A minibinder against Branchiostoma neuroglobin-like protein

The starting design was a 69-residue, three-helix minibinder that laid its third helix into a largely hydrophobic cleft of the neuroglobin-like protein from Branchiostoma.

Target sequence: MGTIADGEGTELNGYGGEKEPGGGHGGPLTQEQVHGIKETWAILAQDPVERGVDLFMKIFEEDPDLKKLFYFADDGRELSREDQRMRSHGERVMEAVGGAVDSLGDLTAVVPVLTELGALHHKYGVQPSYFDTVGAALIYILETNLGDKLTPSIRQGWVLVYGIVGATMKKGMQQAMDHQNMAKTRP

Starting design: MELARYWLRLLRRFIARTTDPRMRRLLRRIYDFVQEVKERGEEDRRGELFLEQQFTIVAAVASLSSQSQ

This is the structural model for those sequences.
Amino acid sequence: MGTIADGEGTELNGYGGEKEPGGGHGGPLTQEQVHGIKETWAILAQDPVERGVDLFMKIFEEDPDLKKLFYFADDGRELSREDQRMRSHGERVMEAVGGAVDSLGDLTAVVPVLTELGALHHKYGVQPSYFDTVGAALIYILETNLGDKLTPSIRQGWVLVYGIVGATMKKGMQQAMDHQNMAKTRP
Amino acid sequence: MELARYWLRLLRRFIARTTDPRMRRLLRRIYDFVQEVKERGEEDRRGELFLEQQFTIVAAVASLSSQSQ
Repeated sequence: MGTIADGEGTELNGYGGEKEPGGGHGGPLTQEQVHGIKETWAILAQDPVERGVDLFMKIFEEDPDLKKLFYFADDGRELSREDQRMRSHGERVMEAVGGAVDSLGDLTAVVPVLTELGALHHKYGVQPSYFDTVGAALIYILETNLGDKLTPSIRQGWVLVYGIVGATMKKGMQQAMDHQNMAKTRP
Repeated sequence: MELARYWLRLLRRFIARTTDPRMRRLLRRIYDFVQEVKERGEEDRRGELFLEQQFTIVAAVASLSSQSQ
């Protein structure tokens, strides 16, 4: 009697570590999410200049303080969507995101380099909240340009990937702040 | 040391190691822009590089990690 081992899942109690995890937790994304991120990005990338401008305009709308970081936005004048410096910069950002999307996979190797980059940015006036603003703006332009094609699962995939990037950068910034404070308290 | 100088050194290493022509073209384009920022003497315009750097790092490191597969 007593028969049914829960679908032979006894060997699966640890997330099936050896097997391909299916992209659940340790790999931050499912294969469906990876595919969806690539598909949704391909749509945005059809007009990278306009989408890059959309990104900057949304960032600055959400937090005008970020304008101080960008030469083309820090001159006291109303920023036009036609500003060639913003358009060029936005295109480069979109291309960089596309490169990240194309290479999407295990982010473990990225962590040390992003941590160091975060530490460096602390000294140059970047605030931790700026990463949250950027992430929200990215999601916003995806939502407004994709509608129902950005399913909840794919949206969650985008949130997770950028969340890891932002959190890692913020961790580096925090470590730099902690080291600076300790130096101030030493004789 | 300037942020732009640090970044250029890192980009040179990525460009030398990548075998993917599309990734190499992206990295060279970013390299040229950072060189322009450095030549303007505006190395403290760190926000101009803020967005590209995080995404470019992800792209380059993830690509290099998969190359040896």

On binder helix 3, F50, L51, Q54 and F55 reached into the aromatic lining of the cleft, while E52 formed a salt bridge with target R92. Helix 1 rested against target E116, L120 and Y124, and helix 2 paired arginines with target E95 and D102. All structures and outcomes here are model predictions, untested by experiment. Each mutant was made from and compared with the working design, the best one up to that point.

L26V/D44A/E52M/V61I gave a large predicted loss, with no reliable bound structure. Binder E52 had engaged target H89 and R92 through a hydrogen bond and a salt bridge, which methionine cannot reproduce. That may have mattered, but the changes at 26 and 61 also altered packing side chains.

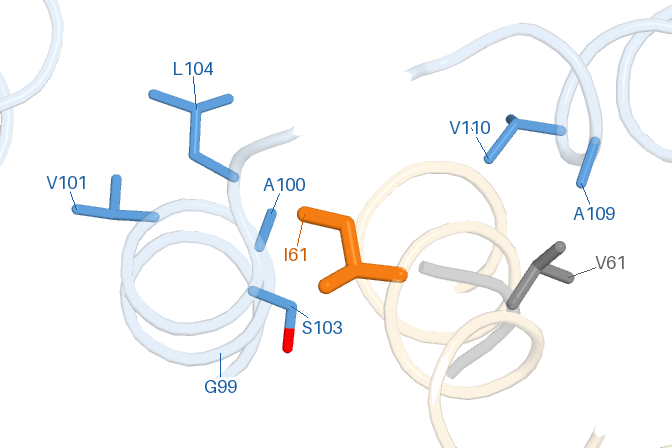
V61I near target A109 and V110, with the old side chain gray, the new one orange and target residues blue. The close-ups each come from a single predicted structure, whose polar contacts are dashed; a bond that most other predictions lack is treated as absent in the text.

Q54N alone made predicted binding much weaker. The glutamine had packed against target F131, Y162 and V165 and hydrogen-bonded to Y162. The mutant could not be placed with confidence, but asparagine, one methylene shorter, may bury its amide without reaching a partner.

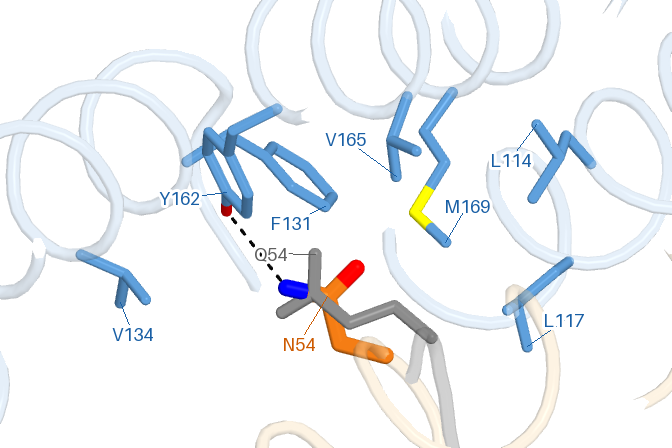
Q54N among target F131, Y162 and V165.

V58S/V61E also brought a large predicted loss and left the binding mode uncertain. Binder V58 had touched target A100, and V61 target A109 and V110. A hydroxyl and a carboxylate probably suit those nonpolar surfaces poorly.

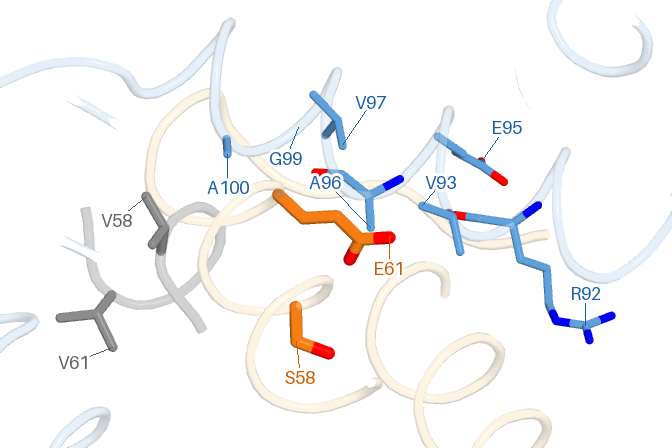
V58S and V61E, shown with target A96, G99 and A100.

Y6W/V61Q produced a predicted gain and became the working design. On helix 1, tryptophan kept the tyrosine's hydrogen bond to target E116 and its packing against target L120, and also reached target L117. Q61 retained the valine's partners, while binder E52 lost its hydrogen bond to target H89. The larger ring is a plausible cause, though neither change was tried alone.

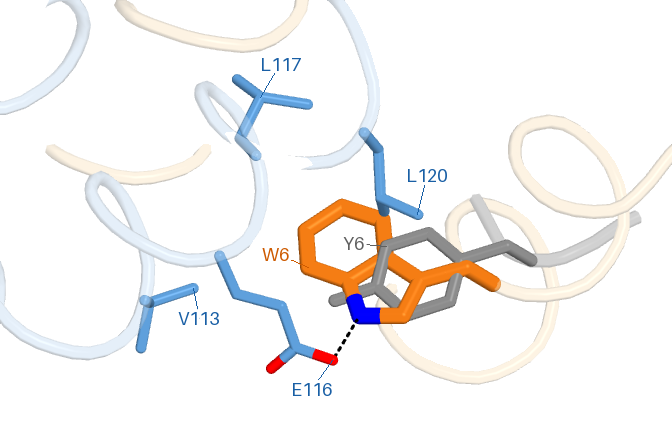
Y6W beside target E116, L117 and L120.

With R46W/F50S/L51F/I57V, predicted binding fell sharply, and no dependable complex emerged. Binder R46 had formed a salt bridge with target D74, and F50 and L51 had sat against target F70 and V134. Lost charge, a missing ring at 50 or crowding at 51 could each be responsible.

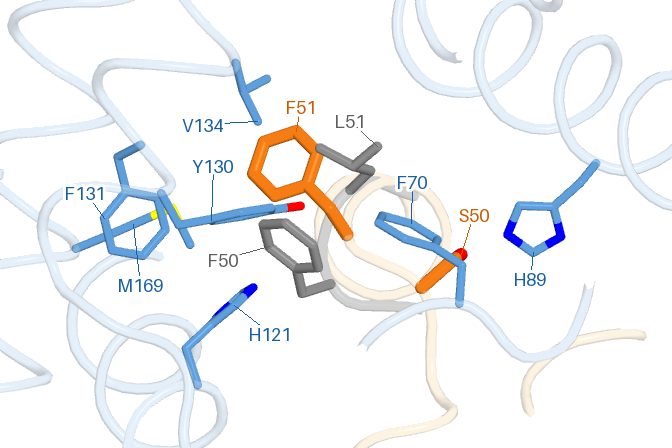
F50S and L51F with target F70, F131 and V134.

E42P caused a large predicted loss. Binder E42 had no persistent target contact in the working design, and the mutant had no reliable pose, so contacts do not explain this. Proline may have disturbed the backbone near the start of helix 3.

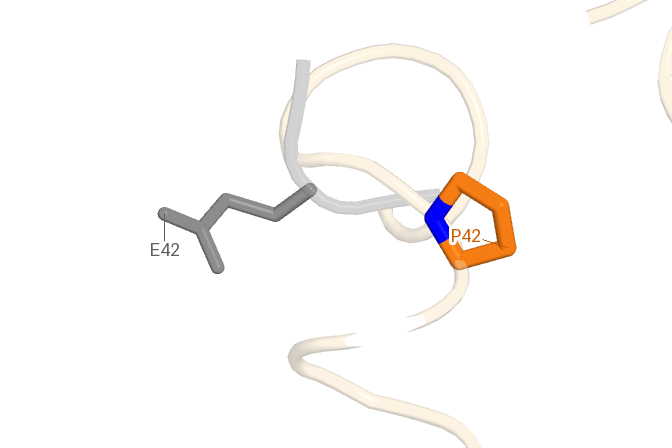
E42P, with no target residue near enough to draw.

L49E/L51I/F55E/I57V was predicted to bind far more weakly, without a settled placement. Binder F55 had lain against target V93, A96, V97 and Y162. Burying a charge there would be costly, which makes F55E the leading suspect among the four changes.

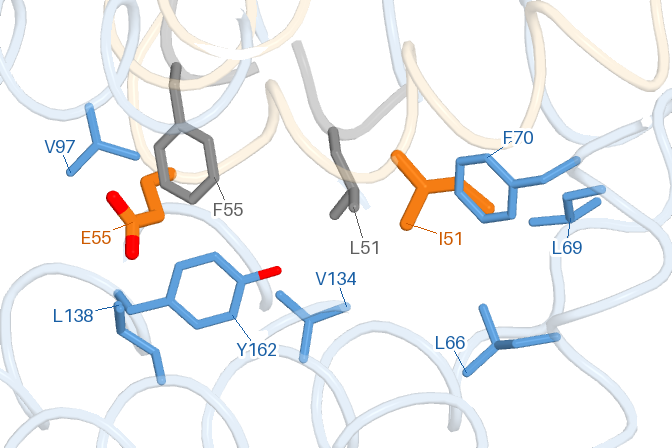
L51I and F55E with target F70, V97 and Y162.

I57V by itself gave a predicted gain and was carried forward. Valine kept contact with target V113 and L114 but gave up target L117, while binder E48 gained packing against target H89, and Q54 against target F131. Removing one carbon may have let helix 3 seat better. The same change had been hidden inside two losing combinations.

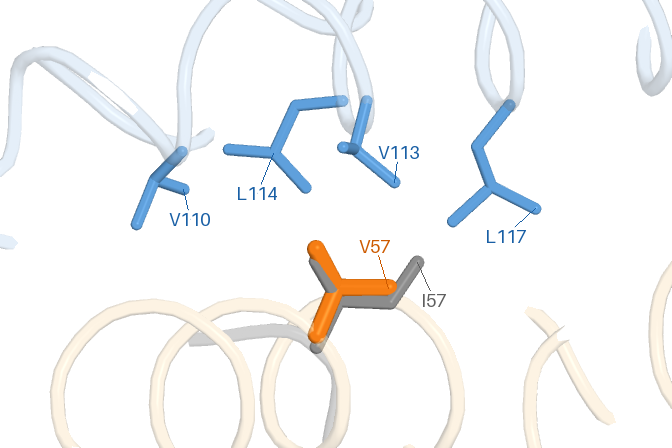
I57V beside target V113, L114 and L117.

M23E/E48R/Q54G/F55E led to a large predicted loss and no trustworthy structure. It replaced binder Q54 and F55, which had both met target Y162, and reversed the charge of E48, which had hydrogen-bonded to the backbone of target Y71. Glycine could also have loosened the helix.

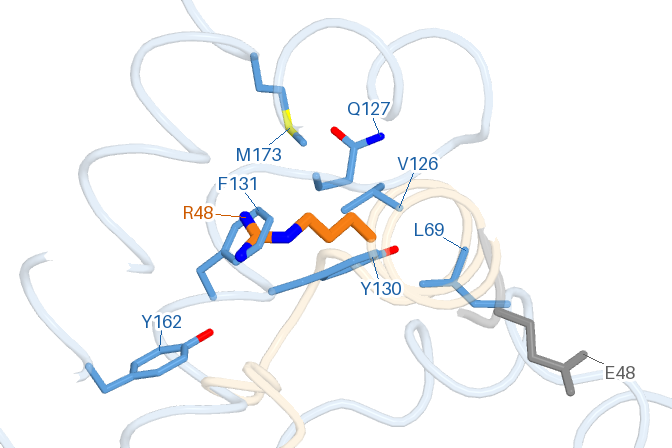
E48R, shown with target L69, Y130 and F131.

Predicted binding was much weaker for L3V/Q54M/V57A/A59N, whose pose was also unresolved. Binder L3 had packed against target L120, H121 and Y124, and A59 had sat against target G99 and A100. Reduced packing at 3 and 57 or crowding at 59 is plausible, and the effect of Q54M could not be separated.

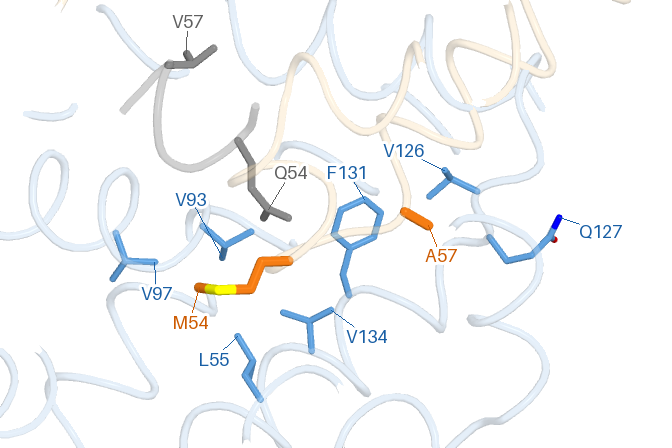
Q54M and V57A with target V93, F131 and V134.

R22K/I30Q/L51I/S63Q strengthened predicted binding, and all four changes were kept. K22 formed a salt bridge with target D102, where the working design's arginine had held no steady contact. I51 met target F56, V93 and V134 just as leucine had, and Q30 and Q63 only grazed the target. The salt bridge may have helped, but it was not isolated.

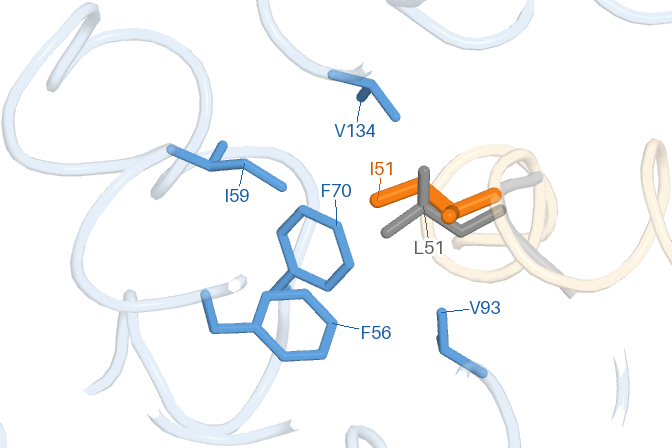
L51I among target F56, V93 and V134.

D44K/R45H/Q53S/A62L was a predicted gain and became the working design. Alanine at 62 had touched only target S103, whereas leucine extended to target L104, L107 and V110. Near the other end of helix 3, K44 and H45 packed against target Y71, and new backbone hydrogen bonds joined K44 to target Y71 and R46 to target L69. Better anchoring at both ends may have outweighed the loss of Q53's hydrogen bond to target H121 and some of F50's packing.

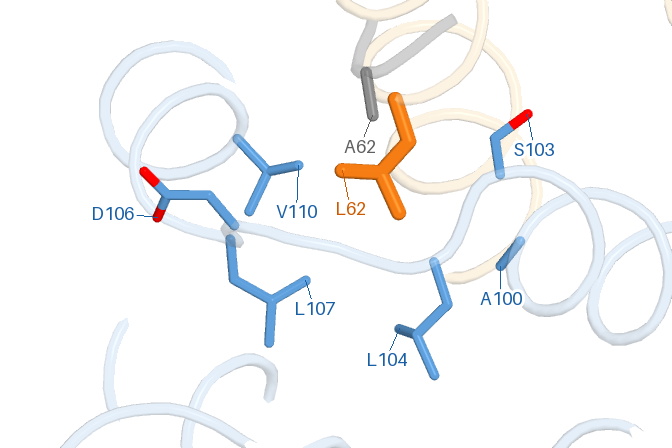
A62L with target S103, L104, L107 and V110.

F33Y/L62E weakened predicted binding. Y33 kept target R92 and added target H89, but E62 held none of the leucine's contacts. The likeliest reading is that this mostly nonpolar patch favors a hydrocarbon side chain over a charge.

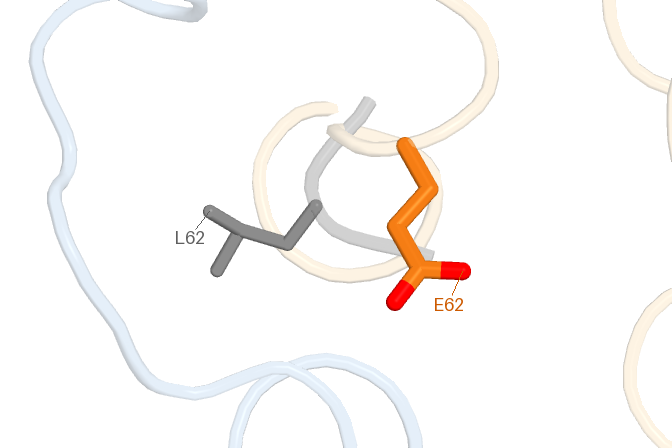
L62E, with no target residue near enough to draw.

A large predicted loss followed M23Q/I51T/E52Y/V57Y, and the binder shifted. T51 hydrogen-bonded to target H89 but lost target V93, and Y52 gave up the glutamate's polar bonds to target H89 and R92. Y57 reached target L117, though its bulk may have helped displace the helix.

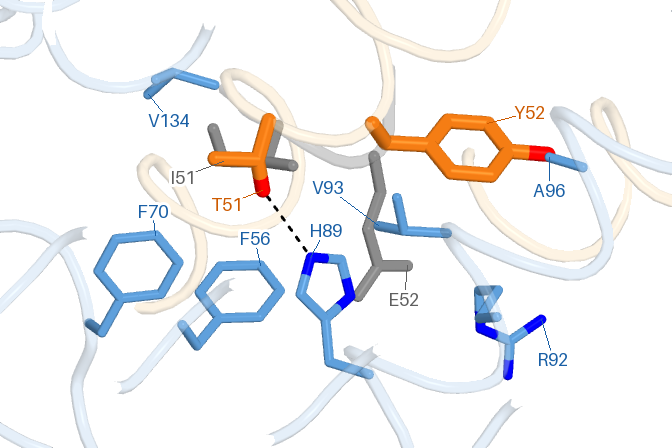
I51T and E52Y near target F56, H89 and R92.

Q54M alone left predicted binding about the same and was not adopted. Methionine lost the hydrogen bond to target Y162 but packed against target F131, V165 and M169. Nonpolar packing apparently compensated. Set beside Q54N, this suggests that reach matters more here than the amide.

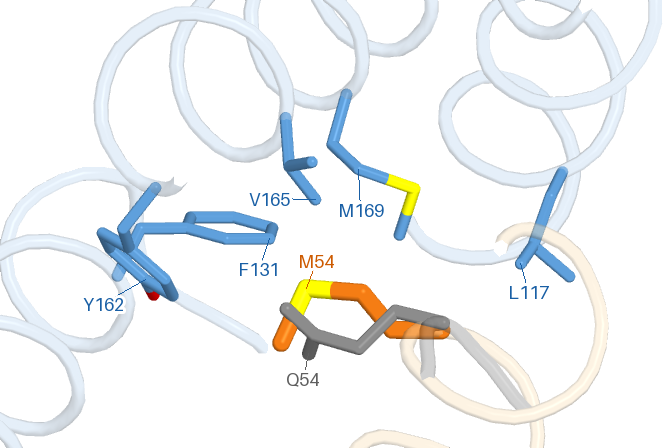
Q54M among target F131, V165 and M169.

E2D/Q54M likewise made no clear predicted difference, so the working design stood. The shorter D2 lost contact with target L120 and only brushed target Y124, while M54 packed much as before and also touched target Y162. Binder E2's contact therefore seems to contribute little.

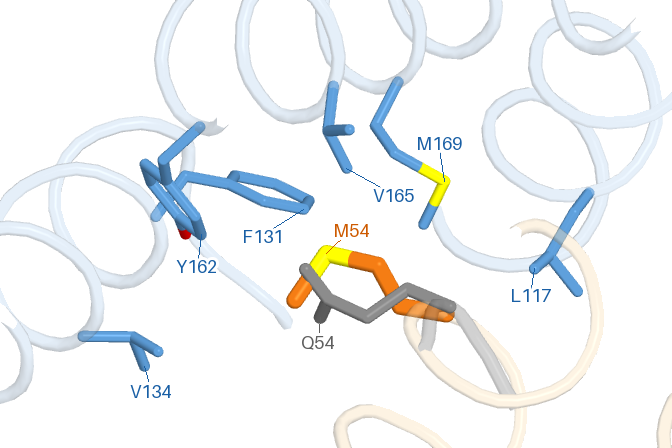
Q54M with target F131, Y162 and M169.

E2R/L10N/F33G/V58I was far weaker in predicted binding, even though I58 added contacts with target A100, V110 and V165. Binder positions 33 and 29 both lost their packing against target R92, and K44 lost its backbone bond to target Y71. Glycine and asparagine favor helices less than the residues they replaced, so the binder's own fold may have suffered.

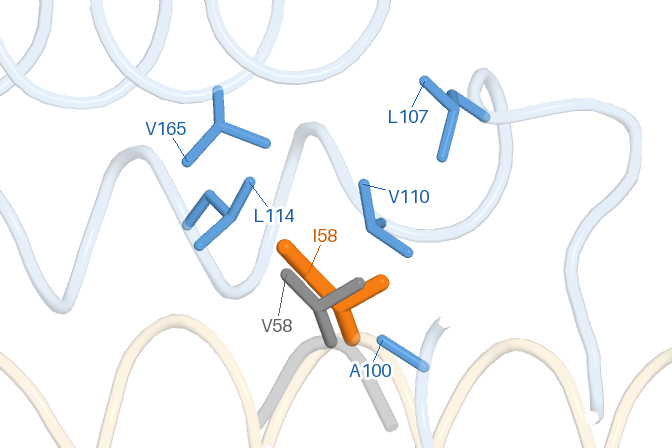
V58I among target A100, V110, L114 and V165.

L10V/V57A/A59V/Q63Y resulted in a predicted loss. A57 kept target V113 but no longer reached target L114, while the other changed positions kept their partners. Binder W6 and K22 also lost their polar bonds to target E116 and D102, respectively. Alanine may be too small at 57, though it was never tried alone.

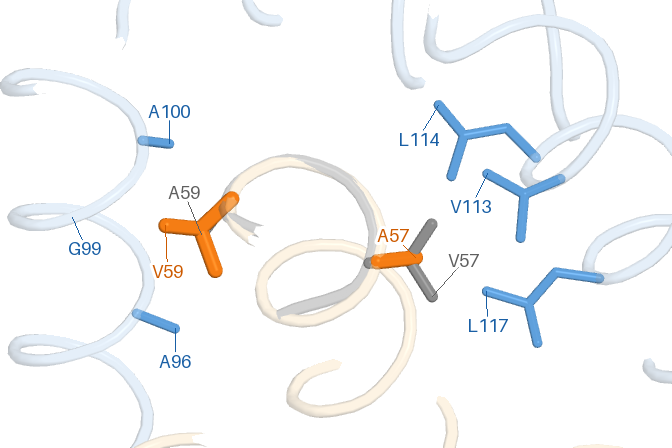
V57A and A59V near target G99, A100, V113 and L114.

The best design overall carried Y6W/R22K/I30Q/D44K/R45H/L51I/Q53S/I57V/V61Q/A62L/S63Q. Its predicted binding was much stronger than that of the starting design, and its interface was modelled with confidence.

Final design: MELARWWLRLLRRFIARTTDPKMRRLLRRQYDFVQEVKERGEEKHRGELFIESQFTVVAAQLQLSSQSQ

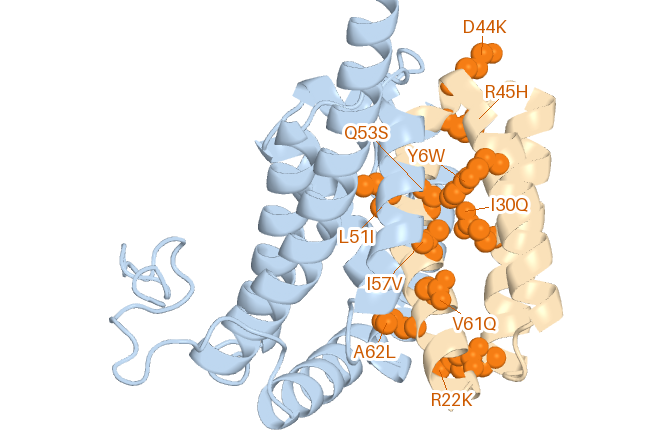
The final complex, with the target pale blue, the binder pale orange and side chains that differ from the start as orange spheres.

For this target, the predictions favor a third helix that fills the cleft with closely fitted, mostly nonpolar side chains: phenylalanine at binder positions 50 and 55, leucine or isoleucine at 51, and a residue with the reach of glutamine or methionine at 54. Valine is preferred at 57, the only gain traced to a single change. Around that core, the favored designs had W6 against target L117 and L120, L62 against target L107 and V110, and backbone bonds to target L69 and Y71. They also matched charges at the rim, with E52 facing target R92, K22 facing target D102, and R29 facing target E91 and E95.

The predictions argue directly against asparagine at binder position 54 and proline at 42. Less certainly, because the changes came in groups, they disfavor polar or charged replacements at 50, 51, 55, 58 and 62, removal of the acid at 52, very small or bulky residues at 57, and glycine within the helices.